# Side-chain substitutions in a minibinder against a hemerythrin-like protein

A phenylalanine on a target helix, with a histidine and an arginine close by, marks the site studied here. The target is a hemerythrin-like domain-containing protein from Pseudomonadota, possibly a single domain of it, and the binder is a helical miniprotein of 64 residues. Every structure and outcome below is predicted by computation, and none has been measured.

Target sequence: MQWEDEYSVGVAELDDQHKGIIDLFTVINAAIDSREGWSDVFFKLEKLREHARFHFAVEVSLMRMHGYSKLAEHVEQHKHFLDKLDQLQMTTLSRQVTMNTIEYLGNWYSEHMKTQDREFVRYIIDHGKVNLTHPPAA

Starting binder: MSSKSEEFRREILREIERKEREGRGDDADNLRDFYELFLKFGARNEEYFESFRRLFYRFFIARQ

Predicted structure:
């Protein structure tokens, strides 16, 4: 799984957070392919969980700020993702179940970006004030 | 908290106060929520600090 231009939602700050999640999936997939690095997979999954919590909190903040009508639906989708990550921390799961769940989450997240997140950002652009200029010079 | 994080923390607080003085209570409330997220994530992680800085200027600082 790698970043594709079609994943862009049109706001660089959010695209960068999405890229961060995509990069973590790339690293986790590489660790899975290294059959002897399963301890690394679990450490990387915790990193993904932390970054997802950060990103979802940012999205919820922006949705509230702009009165996004589908906030509750979006929060439930976030919960689904995080609940699946929590299941991967159970020590009773087989290697195959873990691999299948990670594949599911990667596919789910790419579709979530292209549909749900894009719809949200389009709403902000259409119904709110978003400064779409480049960030100030550092 | 790093020196840059502390300086940014104070900048957010000053902007909250400015929005309140300007009668923009809803905007101040939204920025107060953002401030709490910064304390939770950005103040504890240098990677997230930069993300919060860019979000602040994108969404909370008016440009014409």
């Amino acid at each position: 799984m790698q970043w594709e231009d079609e994943y862009s939602v049109g706001v660089a700050e959010l695209d960068d957070q999405h890229k961060g999640i995509i990069d973590l999936f790339t690293v986790i997939n590489a660790a899975i392919d290294s059959r002897e690095g399963w301890s690394d997979v679990f450490f990387k999954l915790e990193k993904l969980r932390e970054h997802a919590r950060f990103h979802f909190a940012v999205e919820v903040s922006l949705m509230r700020m702009h009165g996004y009508s589908k906030l509750a639906e979006h929060v439930e989708q976030h919960k689904h993702f995080l609940d699946k990550l929590d299941q991967l921390q159970m020590t009773t799961l087989s290697r195959q179940v873990t691999m299948n769940t990670i594949e599911y989450l990667g596919n789910w997240y790419s579709e979530h970006m292209k549909t749900q997140d894009r719809e949200f950002v389009r709403y902000i652009i259409d119904h709110g004030k978003v400064n779409l200029t480049h960030p100030p010079a550092a | 908290m790093s020196s840059k994080s502390e300086e940014f923390r104070r900048e957010i607080l000053r902007e909250i106060e400015r929005k309140e003085r300007e009668g923009r209570g809803d905007d101040a409330d939204n920025l107060r929520d953002f401030y709490e997220l910064f304390l939770k994530f950005g103040a504890r992680n240098e990677e997230y600090f930069e993300s919060f800085r860019r979000l602040f200027y994108r969404f909370f600082i008016a440009r014409q």

At the outset, the binder's second helix sets L37 against target A57, and F41 against target R53 and F54. Its third helix runs from Y48, beside target H51, past the acidic target residues E13 and D16, to F59 and F60 near target M65. Each step makes substitutions in the running best and is compared with it.

## Step 1: S51N

With S51N in the binder's third helix, predicted affinity rises. The serine only rests against target F54. Asparagine keeps that contact and adds hydrogen bonds to target Q17 and the backbone of target E13. Its longer side chain ends in an amide, which probably reaches polar partners too distant for serine. N51 is carried forward.

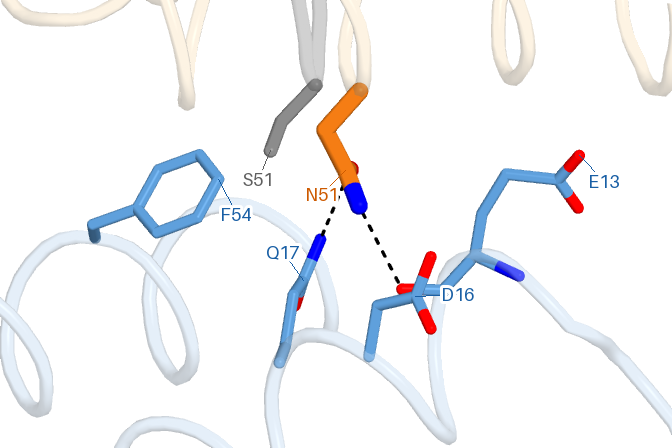
S51N beside target E13, D16, Q17 and F54, with the old side chain gray, the new one orange and target residues blue. Throughout, dashed lines are the polar contacts of just the one model drawn; the text counts only contacts that most of the models share.

## Step 2: K40E and F52L

K40E and F52L together improve predicted binding. In the second helix, K40 has no lasting target contact, whereas glutamate forms a salt bridge with target R53. In the third, leucine keeps the contact of F52 with target F54 but gives up target V58, which binder L37 now meets. The charge pair is an appealing explanation, although neither substitution is tested alone. Both join N51 in the running best.

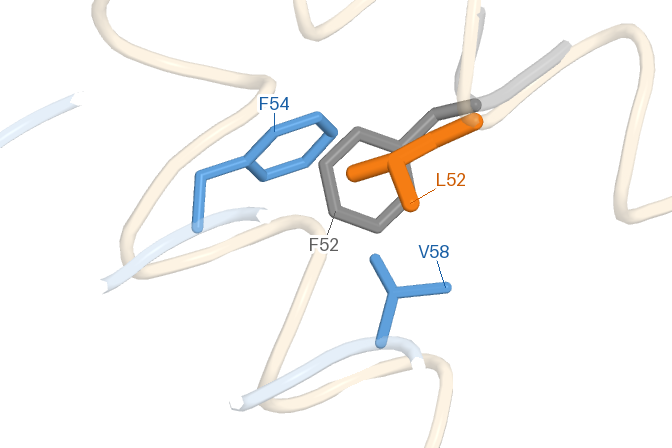
F52L with target F54 and V58.

## Step 3: F41I

Computed binding goes down sharply with F41I. From the second helix, the phenylalanine spans target R53, F54 and A57, while isoleucine reaches only F54. Both are hydrophobic, so the breadth of the flat ring seems to matter more than nonpolar character alone. F41 stays.

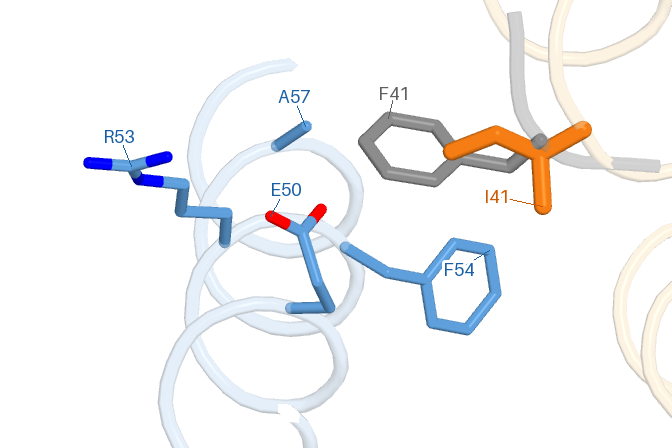
F41I among target E50, R53, F54 and A57.

## Step 4: A43K and E50R

A43K and E50R leave predicted binding essentially unchanged. These binder positions, in the second and third helices, make no persistent target contact before or after, which plausibly explains why the added positive charge is tolerated. Neither is retained.

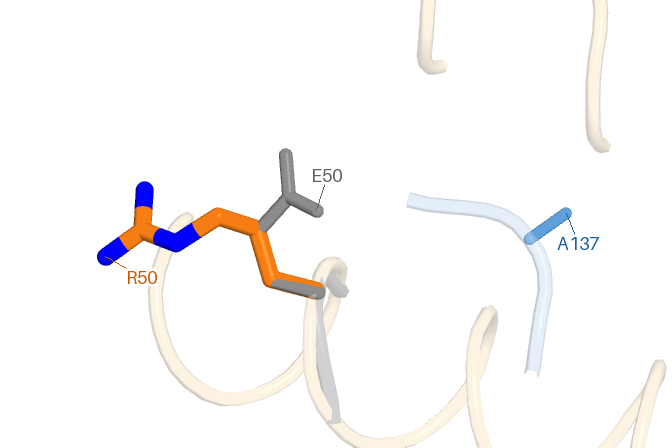
Binder E50R with target A137.

## Step 5: N30D and F60Y

The predicted effect of N30D with F60Y is neutral. Binder position 30, in the second helix, touches target M65 as either amide or acid. In the third helix, tyrosine preserves the contact of F60 with M65, adds target L62 and hydrogen-bonds to target S61. Meanwhile binder F59 loses target H66, so the gains may be offset. The pair is set aside.

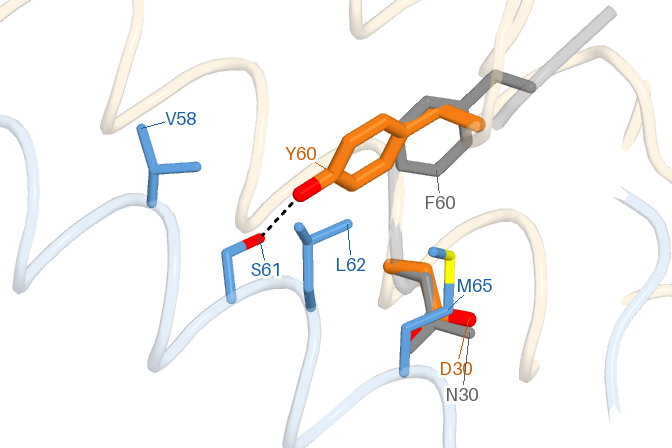
The F60Y and N30D variant with target V58, S61, L62 and M65.

## Step 6: F60Y

F60Y alone also makes no appreciable difference to predicted affinity. The tyrosine again reaches target S61 and L62, while neighboring binder F59 exchanges target M65 and H66 for V11. The adjacent rings appear to redistribute their contacts, and the new hydrogen bond brings no net benefit. F60 remains.

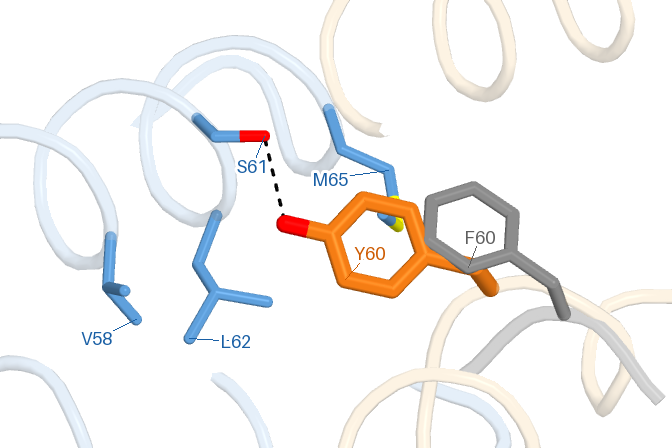
F60Y beside target V58, S61, L62 and M65.

## Step 7: F34R and R54K

Predicted affinity falls steeply with F34R and R54K, and the binder adopts a different pose. F34, in the second helix, only grazes target S61, but the arginine meets target L132 and hydrogen-bonds to the backbone of target V130. In the third helix, binder R54 forms salt bridges with target E13 and D16, whereas lysine merely touches E13. Arginine's broad charged head may be better at spanning these acids, but the paired substitutions and altered pose obscure the cause. Both are discarded.

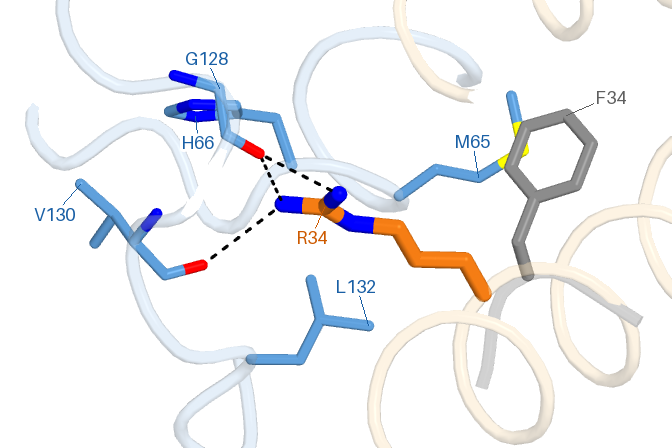
F34R with target M65, H66, V130 and L132, the old binder overlaid on the new pose.

## Step 8: F34N

For F34N, the predicted effect is negative. Asparagine, like phenylalanine, only brushes target S61, so direct contacts do not explain the result. Farther away, binder R58 loses its close fit against target E13. The ring may support the binder's own helix arrangement in a way that polar side chains cannot, and it is kept.

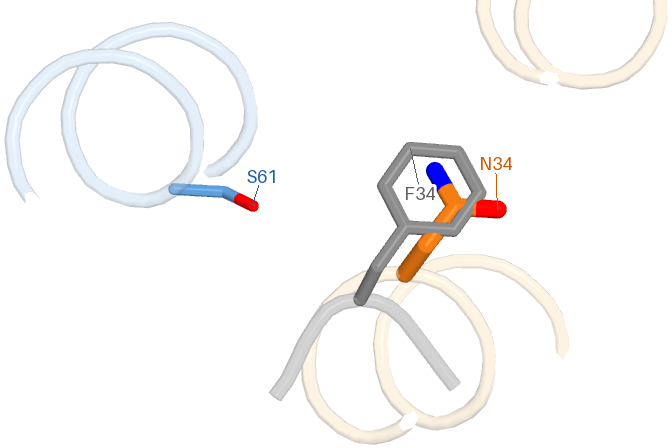
F34N near target S61.

## Step 9: Y48R

Computed binding holds roughly level with Y48R, in the third helix. Tyrosine lies against target E50, H51 and F54 and hydrogen-bonds to H51. Arginine keeps the F54 contact and a hydrogen bond to H51, and forms a salt bridge with target E50, although binder N51 sits less snugly. A long side chain with a polar tip can apparently do similar work here. The running best retains Y48.

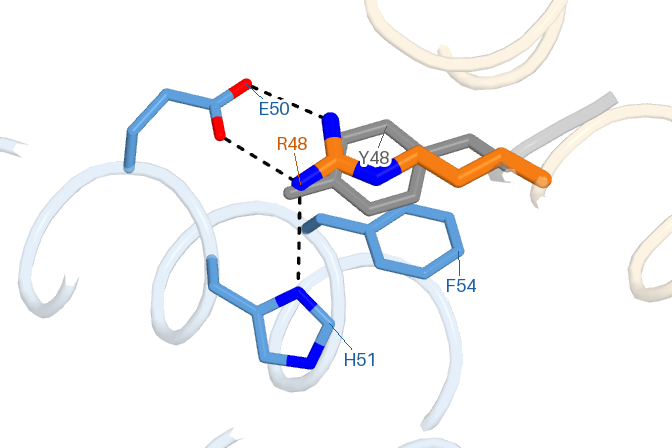
Y48R with target E50, H51 and F54.

## Step 10: F56Y

F56Y has no notable effect on predicted binding. Neither ring engages the target from this third-helix position, so the added hydroxyl has no partner across the interface. The substitution is not adopted.

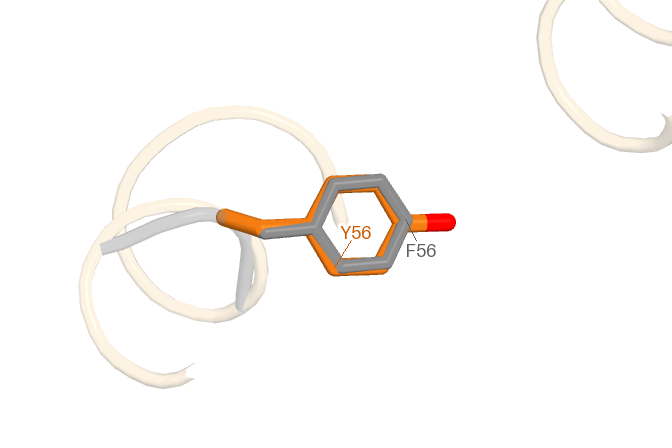
F56Y, with no target residue close enough to draw.

## Step 11: N30D

With N30D alone, predicted affinity stays about the same. Aspartate touches target M65 just as asparagine does. Their similar shapes probably suffice beside an uncharged methionine, and N30 stays.

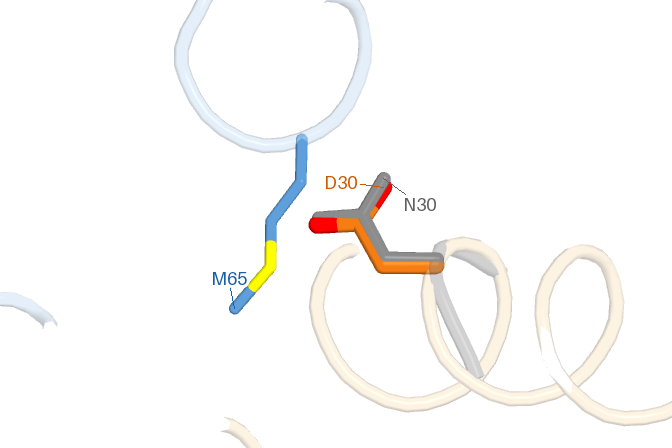
N30D next to target M65.

## Step 12: F41D and E50I

F41D with E50I greatly reduces predicted binding. Aspartate forms a salt bridge with target R53 and still touches target F54, but loses target A57. Binder position 50 stays clear of the target with either side chain. Given step 3, removal of the ring is the likelier cause, though this pair cannot establish it, and the new salt bridge does not rescue the design. Neither substitution is kept.

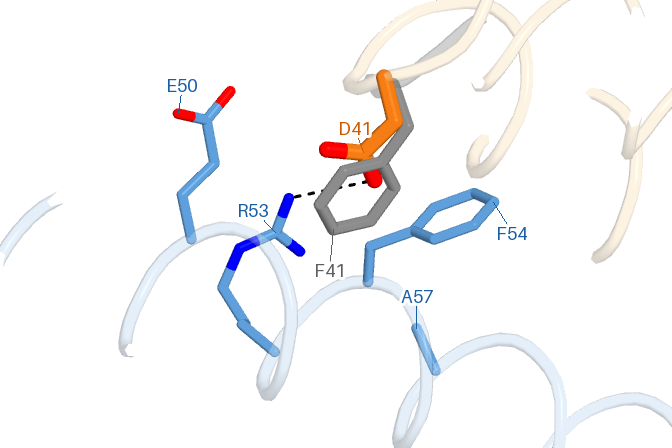
F41D among target E50, R53, F54 and A57.

## Step 13: Y48H and R58I

Computed binding goes down when Y48H and R58I are combined in the third helix. Histidine retains target F54 but loses the tyrosine's hydrogen bonds to target H51. Binder R58 forms a salt bridge with target E13 and hydrogen-bonds to the target's loop backbone at N131, L132 and T133. Isoleucine, short and nonpolar, only skims this region. Either loss of polar contacts could be responsible, and both earlier residues remain.

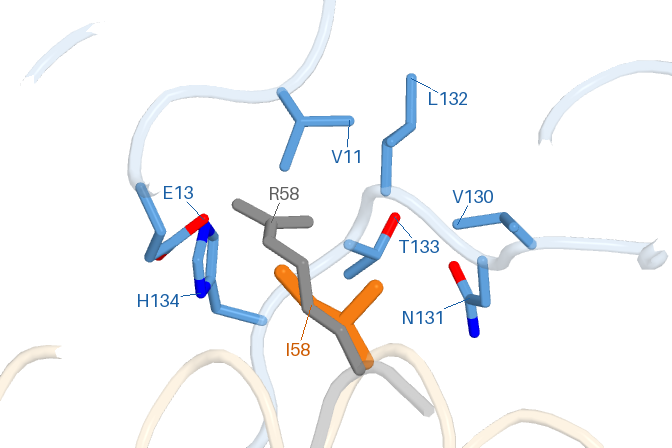
R58I near target E13 and the loop from V130 to H134.

## Step 14: E50D and L55N

The predicted effect of E50D with L55N is strongly negative. Binder position 50 again has no target partner. L55, also in the third helix, rests against target E13, while asparagine makes only glancing contact with it and with target L14, Q17, V58 and L62. An amide may be poorly suited to these partly nonpolar surroundings, although L55N is not tested alone. The pair is dropped.

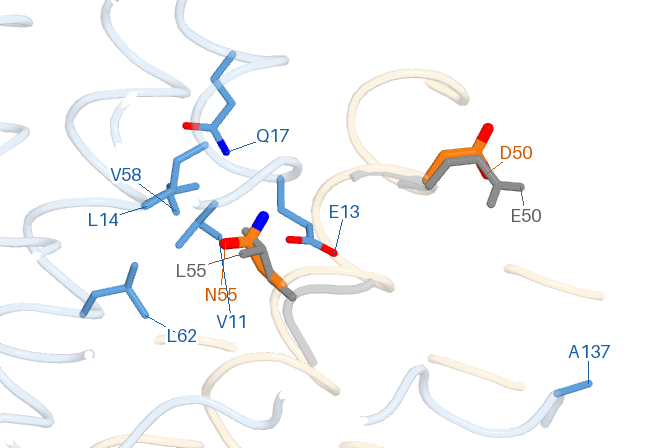
The L55N and E50D variant with target E13, L14, Q17, V58, L62 and A137.

## Step 15: L52Q and R53N

L52Q and R53N, both in the third helix, bring a large fall in predicted affinity. Glutamine still touches target F54, and binder R53 gives up only a marginal contact with target A138. These local changes explain little, though binder F41 also loses target A57. A polar residue beside the F54 ring, or asparagine's weaker preference for helices, might unsettle the interface. The running best is unaltered.

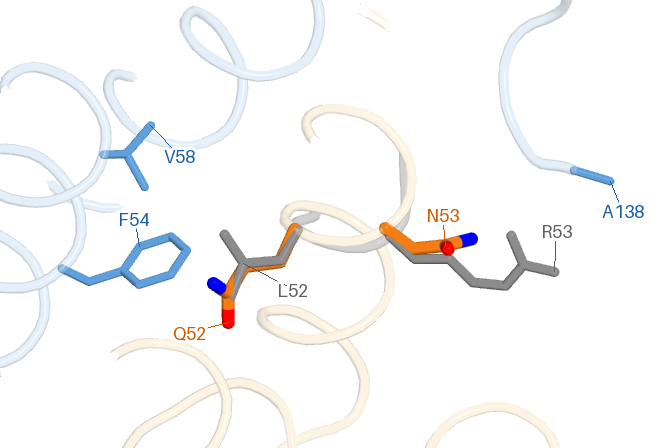
Binder L52Q and R53N with target F54, V58 and A138.

## Step 16: E40R and F59N

Predicted binding is reduced by E40R with F59N. Arginine replaces the salt bridge to target R53 with a like charge close by. In the third helix, F59 contacts a largely hydrophobic patch of target L62, M65, H66, I124 and V130, of which asparagine keeps only M65. Repulsion and lost nonpolar contact may both contribute, and neither substitution goes forward.

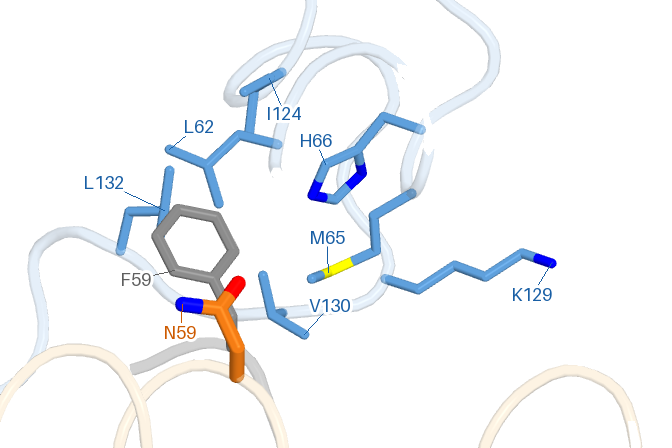
F59N with target L62, M65, H66, I124 and V130.

## Step 17: E15L

E15L leaves computed binding about where it was. This first-helix position lies away from the target with either side chain. Contacts appear elsewhere, including binder Y57 with target P135, without an evident predicted benefit. The binder keeps E15.

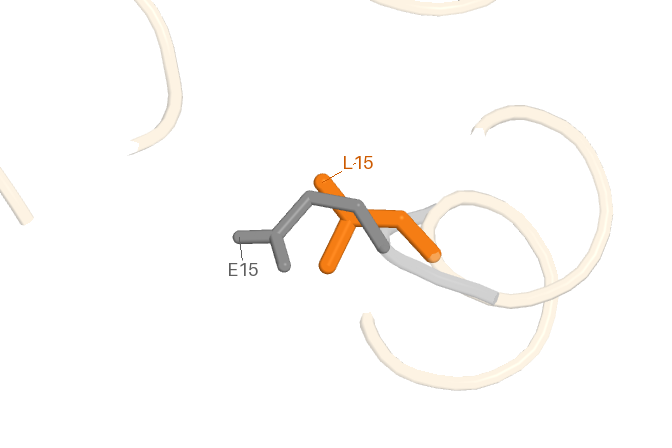
E15L, with no target residue within drawing range.

## Step 18: F41L and F59H

With F41L and F59H, predicted affinity falls far below that of the running best. Leucine, like isoleucine earlier, keeps target F54 but loses target R53 and A57. Histidine retains target L62, M65 and V130 but loses H66 and I124. Both replacements cover less surface than phenylalanine, a plausible cause, though their shares cannot be separated. Neither is adopted.

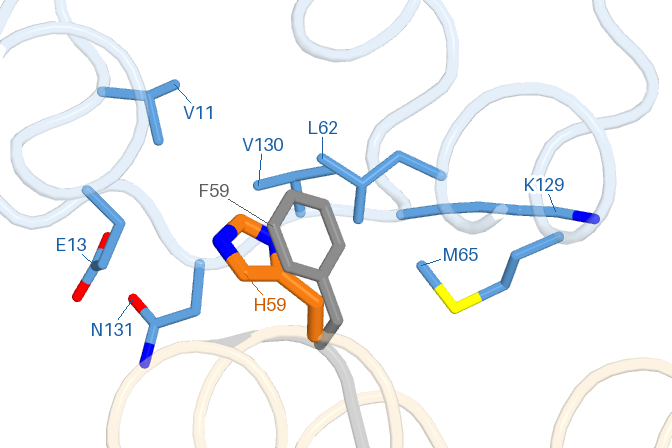
F59H with target V11, L62, M65 and V130.

## The resulting design

The best design overall is that of step 2, carrying S51N, K40E and F52L. Its predicted binding is far better than that of the starting binder, and its interface is modelled with confidence.

Final binder: MSSKSEEFRREILREIERKEREGRGDDADNLRDFYELFLEFGARNEEYFENLRRLFYRFFIARQ

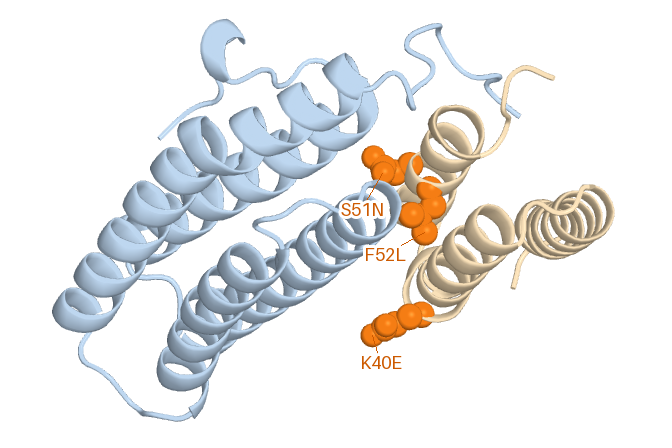
The final complex, with the target pale blue, the binder pale orange and side chains that differ from the start as orange spheres.

## What the predictions favor

Around target F54, the predictions favor a broad aromatic ring at binder position 41, leucine at 52, and an amide at 51 that reaches target Q17 and the E13 backbone. Binder position 48 accepts tyrosine or arginine, each able to hydrogen-bond to target H51. The evidence for F41 and N51 is the most direct, since both rest on single substitutions.

Paired substitutions suggest, less firmly, an acid at binder position 40 facing target R53, arginines at 54 and 58 for the acidic patch and adjoining loop, leucine at 55, and phenylalanine at 59 for the patch around target L62 and V130. Phenylalanine is also preferred at binder position 34, despite scarcely meeting the target.

The changes to avoid are smaller side chains at binder positions 41 and 59, polar ones at 34, 52 and 55, and a positive charge beside target R53. The substitutions tried at binder positions 15, 30, 43, 56 and 60 offer no predicted gain, even where they add a hydrogen bond.